Client: The target is the C-terminal part of peptidase M15A: MKRPYTGNKDGAAAGEHPQLTALMKELFKAYNPALWNNGSWGVRNMRGKESLSVHATGRACDISWRNMGDGKRGVAKGGRKYAMAAMDYLVKHADELGIEMIIDYFPAPHGRAAKCDRDMAWQKYTKETVHGAPNGDWFHVEVDGKKSSEQIKAVFVANPPAQVVVGA

The starting design is a 76-residue minibinder: QLTDDERDRLKRRALREARPEVANIENLSEAELRKLLALIPPLPGGYADTANWTPAQIRQRIKQFVDGNEEYIRSV

Predicted complex (target, then binder):
Amino acid sequence: MKRPYTGNKDGAAAGEHPQLTALMKELFKAYNPALWNNGSWGVRNMRGKESLSVHATGRACDISWRNMGDGKRGVAKGGRKYAMAAMDYLVKHADELGIEMIIDYFPAPHGRAAKCDRDMAWQKYTKETVHGAPNGDWFHVEVDGKKSSEQIKAVFVANPPAQVVVGA
Amino acid sequence: QLTDDERDRLKRRALREARPEVANIENLSEAELRKLLALIPPLPGGYADTANWTPAQIRQRIKQFVDGNEEYIRSV
């Protein structure tokens, strides 16, 4: 259902929200080693004088399928399929998980976003609204700060993520 | 010649073996910190110039990455 979008309105936090921690633990357990945590709380503060991003609130994480081997942008074998499966899961269960936003930096022309105030409907960006699209090898997820760790785990127990078929 | 997957596994293994150093991160020299930082992927969104980072910024990135990727690192 349509839900109000919080964004950065709750201000800076002292660390990562427990809801996000629980979500990332379950998501990475489901898709290990294809998906990995490339930054949550405080990542943008380390890059200098950015305005308050949702990362500063402790409710956002960047999730990557980039191969770590050479540090260049790329796609691990089948990694995009894992990223698509993860984003589909987050959209499908967005109300129960408290998902507010997903930004996918991969598709042309300028990435795409799903927001809770549009019931997680995907919309492609036709202008350069976000930095790093297209062909970005990560996606950005935001939670509402309203779910407990137990509520997050219960969603994954009731709805085991499907295995991703890669190769062939 | 190493594939990207082989380089990834080597970096993850090196991070796993560096757990004692990460536990002692406040006592590492800047050179030791930058050696660990080289095992961690650059931040998303392109710019990865860490030359101007302070030791405190390097420690924060290392700790957050290792703590946030415990299962990913362990599974190597």

How does it sit?

Consultant: The structures and outcomes here are all computed, not measured, and real binding may differ. The binder uses mainly helix 3 and a loop. On the helix, Phe65 and Tyr72 lie against target Trp36, while Arg61, Gln64 and Asn69 form hydrogen bonds. In the loop, Pro41 also meets target Trp36, and Pro44 rests against target Asn38, Asp62 and Trp138.

Client: What do G68V and E71D do together in helix 3?

Consultant: They are predicted to weaken binding. Originally, binder Gly68 grazes target Phe28 and Asn37, and binder Glu71 leans on target Asn32. The variant cannot be placed reliably, and neither change can be blamed alone.

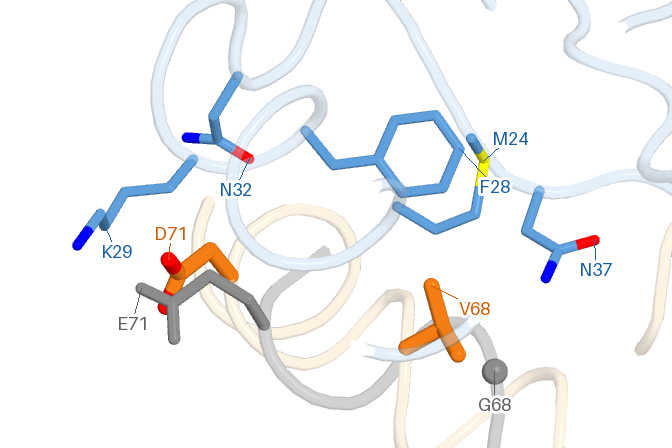
G68V and E71D, with old side chains gray, new ones orange, and target residues including Phe28, Asn32 and Asn37 blue. Each close-up shows one of several predicted models, with close polar atoms joined by dashes; the text follows the consensus of the predictions, so the two can differ.

Client: And D8S, in helix 1?

Consultant: Predicted affinity is lower. Binder Asp8 only brushes target Asn67 and Gly69, and the serine variant has no dependable placement. Such light contacts do not explain the loss.

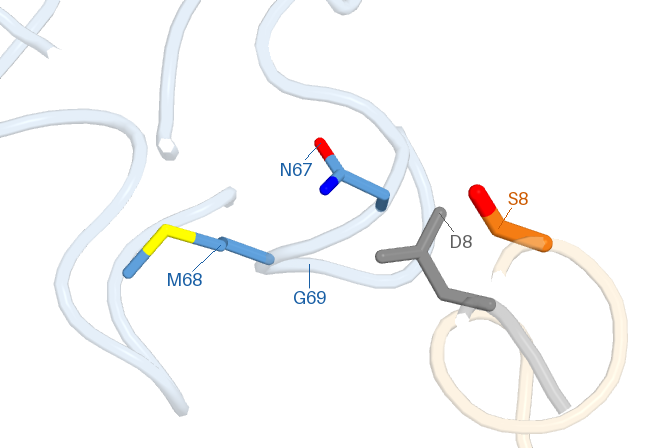
D8S with target Asn67, Met68 and Gly69.

Client: What about E71L?

Consultant: Predicted affinity is much higher, making this the current lead. Leucine lies against target Asn32 as glutamate does, and binder Tyr72 gains a hydrogen bond to target Trp36. A nonpolar side chain may suit this spot near target Phe28, avoiding the cost of partly burying a charge.

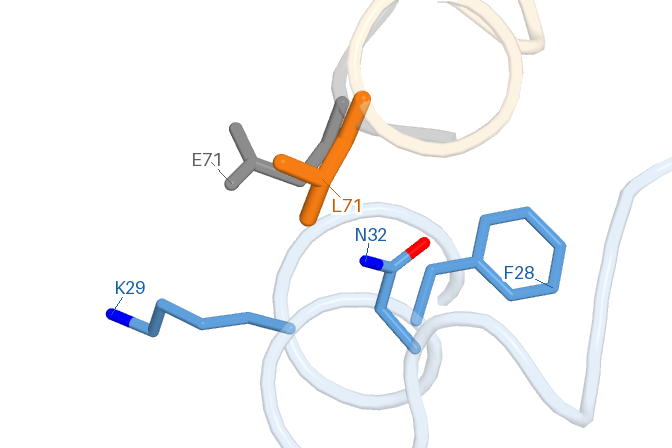
E71L with target Phe28, Lys29 and Asn32.

Client: How does P42H fare in the loop?

Consultant: It is computed to be strongly unfavorable. Binder Pro42 makes a backbone hydrogen bond to target Asn38, whereas with histidine the binding mode is uncertain. Proline's rigid ring may hold the loop in a useful shape.

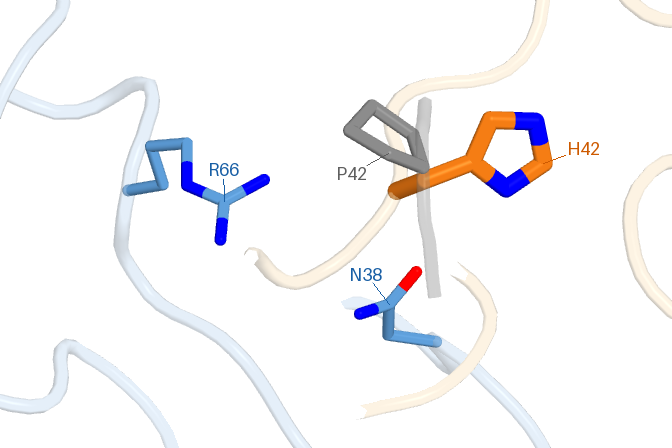
P42H with target Asn38 and Arg66.

Client: What about Y47E in the loop with N69L in helix 3?

Consultant: The pair is predicted to weaken binding greatly, with no clear docking. In the current lead, binder Tyr47 rests against target Arg44 and Arg47, and binder Asn69 hydrogen-bonds to the backbone of target Asn37. Glutamate lacks the aromatic face and leucine lacks the amide, so either could be responsible.

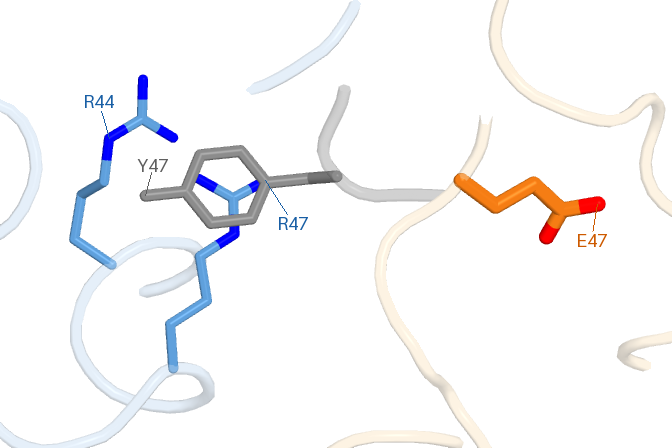
Y47E laid onto the earlier design's pose, with target Arg44 and Arg47.

Client: And N69I alone?

Consultant: Predicted affinity is far lower, and the binder's placement is unreliable. Isoleucine's side chain cannot hydrogen-bond to the backbone of target Asn37, which suggests that this polar link matters.

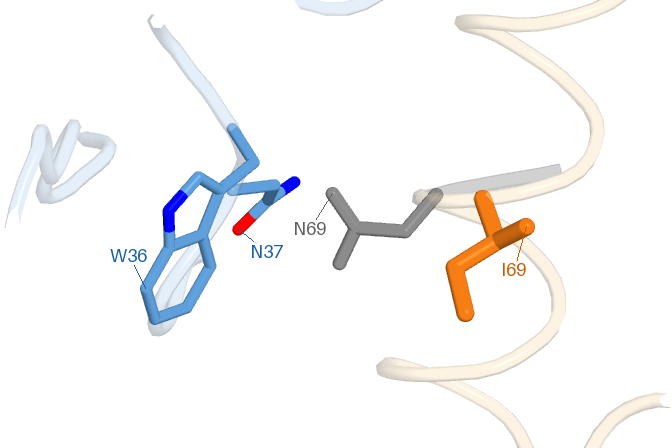
N69I laid onto the earlier design's pose, with target Trp36 and Asn37.

Client: What happens with L71G?

Consultant: It is predicted to weaken binding sharply. Glycine hardly reaches target Asn32, and hydrogen bonds from binder Tyr72 to target Trp36 and binder Ser75 to target Asn32 disappear. Besides removing contact surface, glycine may loosen helix 3.

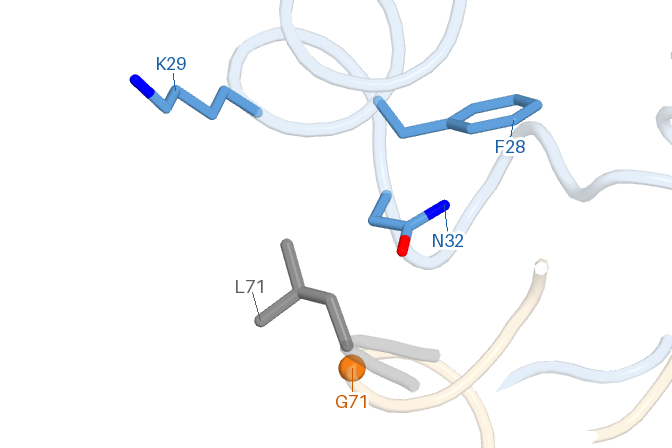
L71G with target Phe28, Lys29 and Asn32.

Client: And G68H?

Consultant: That is computed to be very unfavorable. Histidine turns a glancing contact into hydrogen bonds with target Glu16 and Asn37. However, binder Tyr72 leaves target Asn67, and binder Ser75 loses its bond to target Asn32. Accommodating the ring may cost more than its new bonds return.

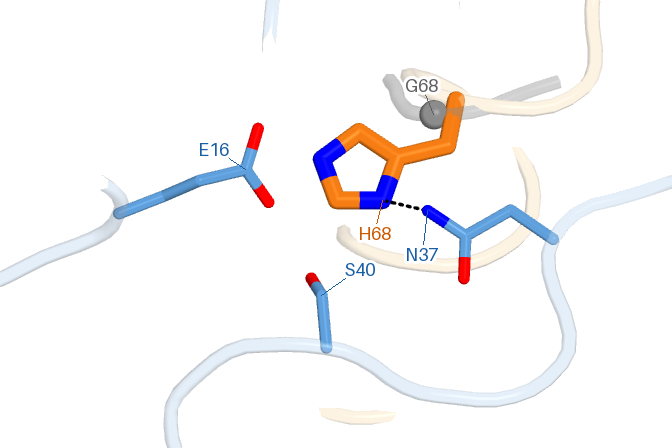
G68H with target Glu16, Asn37 and Ser40.

Client: How about Q1G, at the N-terminus, with L71A?

Consultant: Together they give much lower predicted affinity and no trustworthy arrangement. Binder Gln1 has no lasting target contact, so trimming Leu71 where it meets target Asn32 is the likelier cause, though this variant cannot separate them.

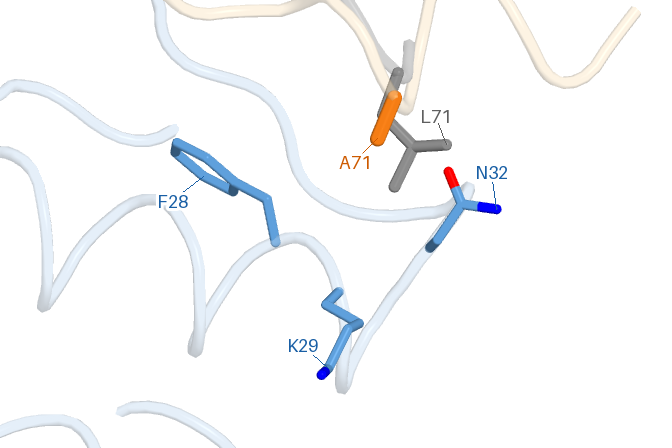
L71A with target Phe28, Lys29 and Asn32.

Client: What does P44Y do in the loop?

Consultant: It is predicted to weaken binding considerably. Proline fits against target Asp62 and Trp138, while tyrosine keeps only the tryptophan contact. The site seems to suit a compact, rigid ring better than a large aromatic one.

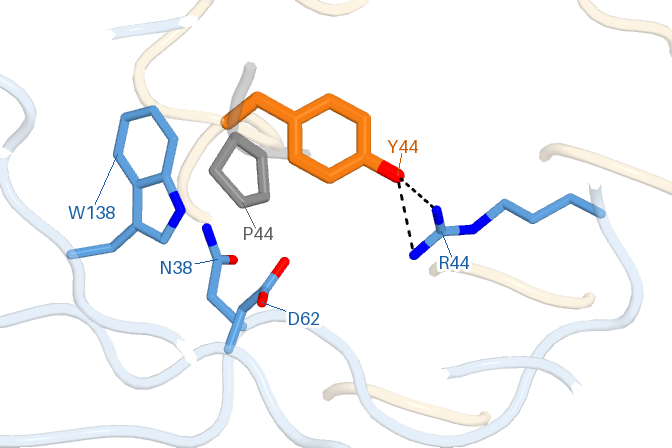
P44Y with target Asn38, Arg44, Asp62 and Trp138.

Client: And Q57D with G68S, both in helix 3?

Consultant: This pair is predicted to strengthen binding, and joins E71L in the current lead. Binder position 57 has no steady contact before or after, whereas Ser68 now nestles against target Asn37 and hydrogen-bonds to it. Binder Gln64 gains a bond to target Ser40, and binder Leu71 reaches target Lys29. Binder Tyr72 trades its bond to target Trp36 for a backbone bond to target Asn32, which loses its bond to binder Ser75. The small hydroxyl side chain plausibly helps, but its effect is not isolated.

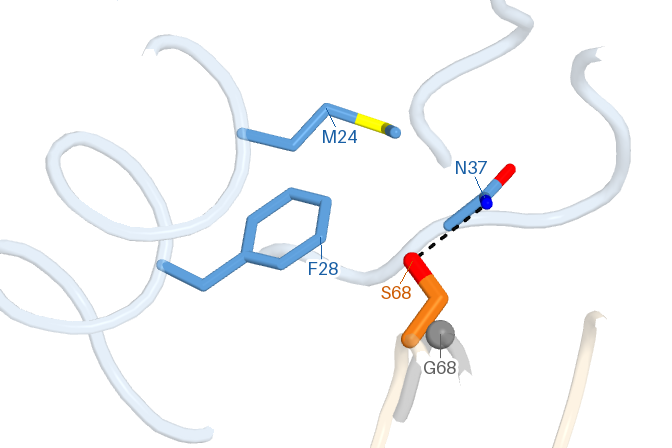
G68S with target Met24, Phe28 and Asn37.

Client: What does L71A do by itself?

Consultant: Predicted affinity is far lower. Alanine still touches target Asn32 but loses Lys29. New contacts from binder Tyr47 to target Asn45 and binder Tyr72 to target Met68 apparently cannot replace leucine's nonpolar bulk.

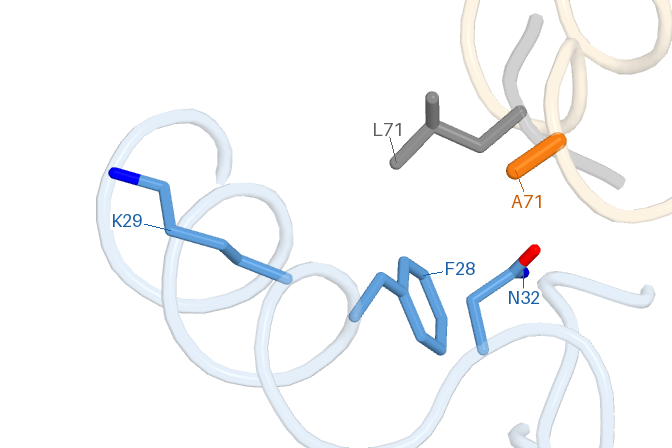
L71A with target Phe28, Lys29 and Asn32.

Client: And S68Q?

Consultant: The change is computed to be highly unfavorable. Glutamine stays against target Asn37 but hydrogen-bonds to target Ser40 instead, and the binder shifts. Binder Gln64 loses its bonds to that serine and binder Gln60 stops resting on target Trp41, although binder Ser75 regains its bond to target Asn32. As with histidine, the side chain seems too large.

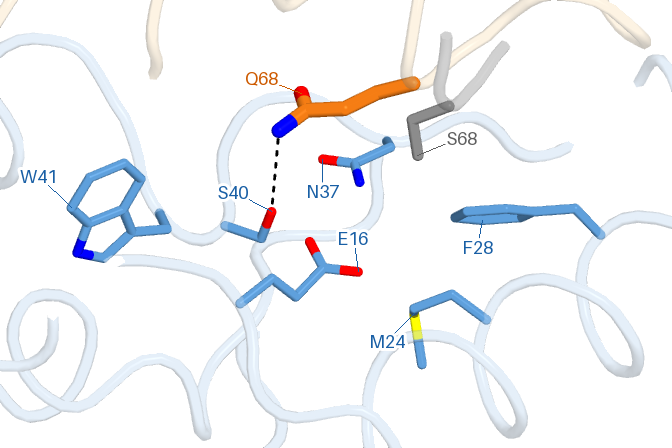
S68Q with target residues including Asn37, Ser40 and Trp41.

Client: What about N69V?

Consultant: It is predicted to weaken binding severely. Asparagine touches target Trp36 and Asn37 and bonds to the latter's backbone, while valine leaves the docking unresolved. This echoes isoleucine and again points to the amide, though both replacements also suit helices less well than many residues.

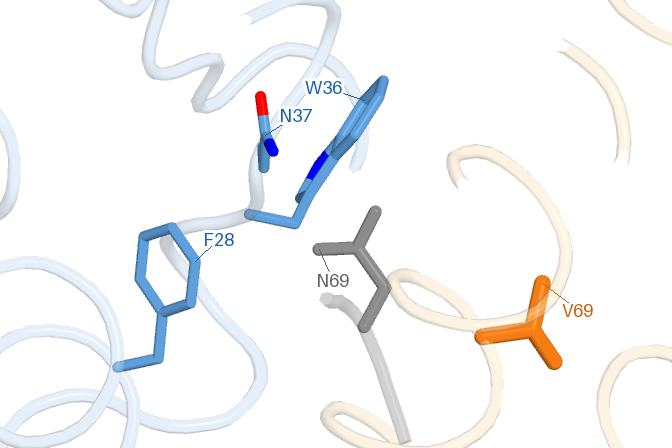
N69V laid onto the earlier design's pose, with target Phe28, Trp36 and Asn37.

Client: How does W53Y fare in the loop?

Consultant: It is computed to be favorable and is carried into the current lead. Neither residue contacts the target consistently, and hydrogen bonds from binder Arg61 to target Asn38 and binder Tyr72 to target Asn32 are lost. The contacts do not explain the gain.

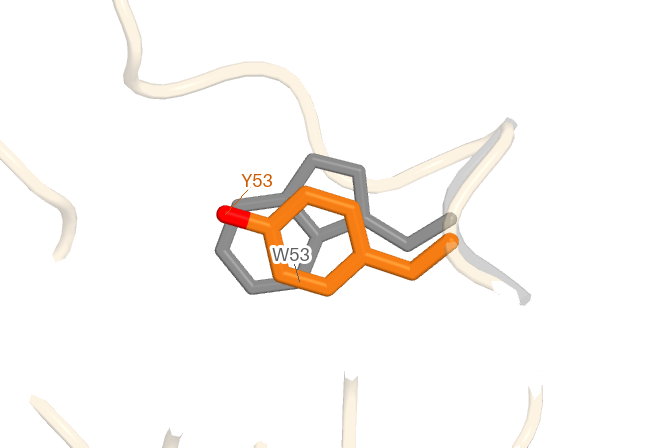
W53Y, with no target residue close enough to be drawn.

Client: And G45L, in the same loop?

Consultant: Predicted affinity is lower. Like glycine, leucine only skims target Arg47, His131 and Trp138. Binder Arg61 recovers its bond to target Asn38, but binder Tyr47 loses its packing against target Arg47 and its bonds to the backbone of target Asn45 and Arg47. Glycine may permit a loop shape that positions the tyrosine.

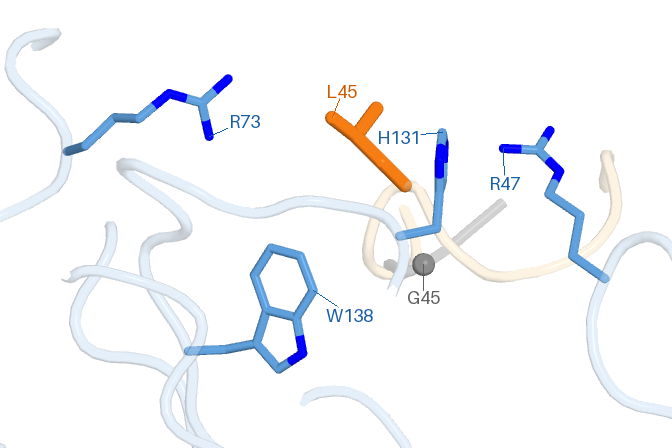
G45L with target Arg47, Arg73, His131 and Trp138.

Client: Which design comes out best overall?

Consultant: The one carrying W53Y, Q57D, G68S and E71L, with a confidently modelled interface and much higher predicted affinity than the start: QLTDDERDRLKRRALREARPEVANIENLSEAELRKLLALIPPLPGGYADTANYTPADIRQRIKQFVDSNELYIRSV

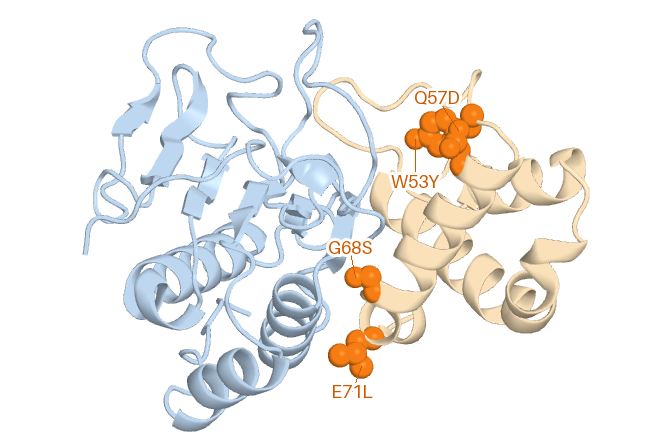
The whole final complex, with the target pale blue, the binder pale orange and side chains that differ from the start as orange spheres.

Client: So what does this target want from a binder?

Consultant: The predictions favor a helix 3 that combines nonpolar contact with hydrogen bonds to the target's backbone. The best-supported binder choices are Leu71 against target Lys29 and Asn32, and Asn69 bonding to target Asn37. Binder position 68 appears to need a small residue, with serine adding a hydrogen bond.

In the binder's loop, they favor prolines at 42 and 44 and glycine at 45. Tyrosine is preferred to tryptophan at 53, for unclear reasons.

Other contacts appear in the final model without being tested individually. Binder Pro41, Phe65 and Tyr72 surround target Trp36, binder Gln60 and Gln64 bond along target Ser40 and Trp41, and binder Tyr47 lies against target Arg44 and Arg47. Helix 1 adds salt bridges from binder Asp5 to target Lys77 and binder Asp8 to target Arg73.

The predictions argue against shrinking binder Leu71, putting bulky residues at 68, replacing Asn69 with a branched hydrophobic residue, enlarging positions 42, 44 or 45, or swapping Asp8 for serine. They favor an added hydrogen bond only when the surrounding fit largely survives.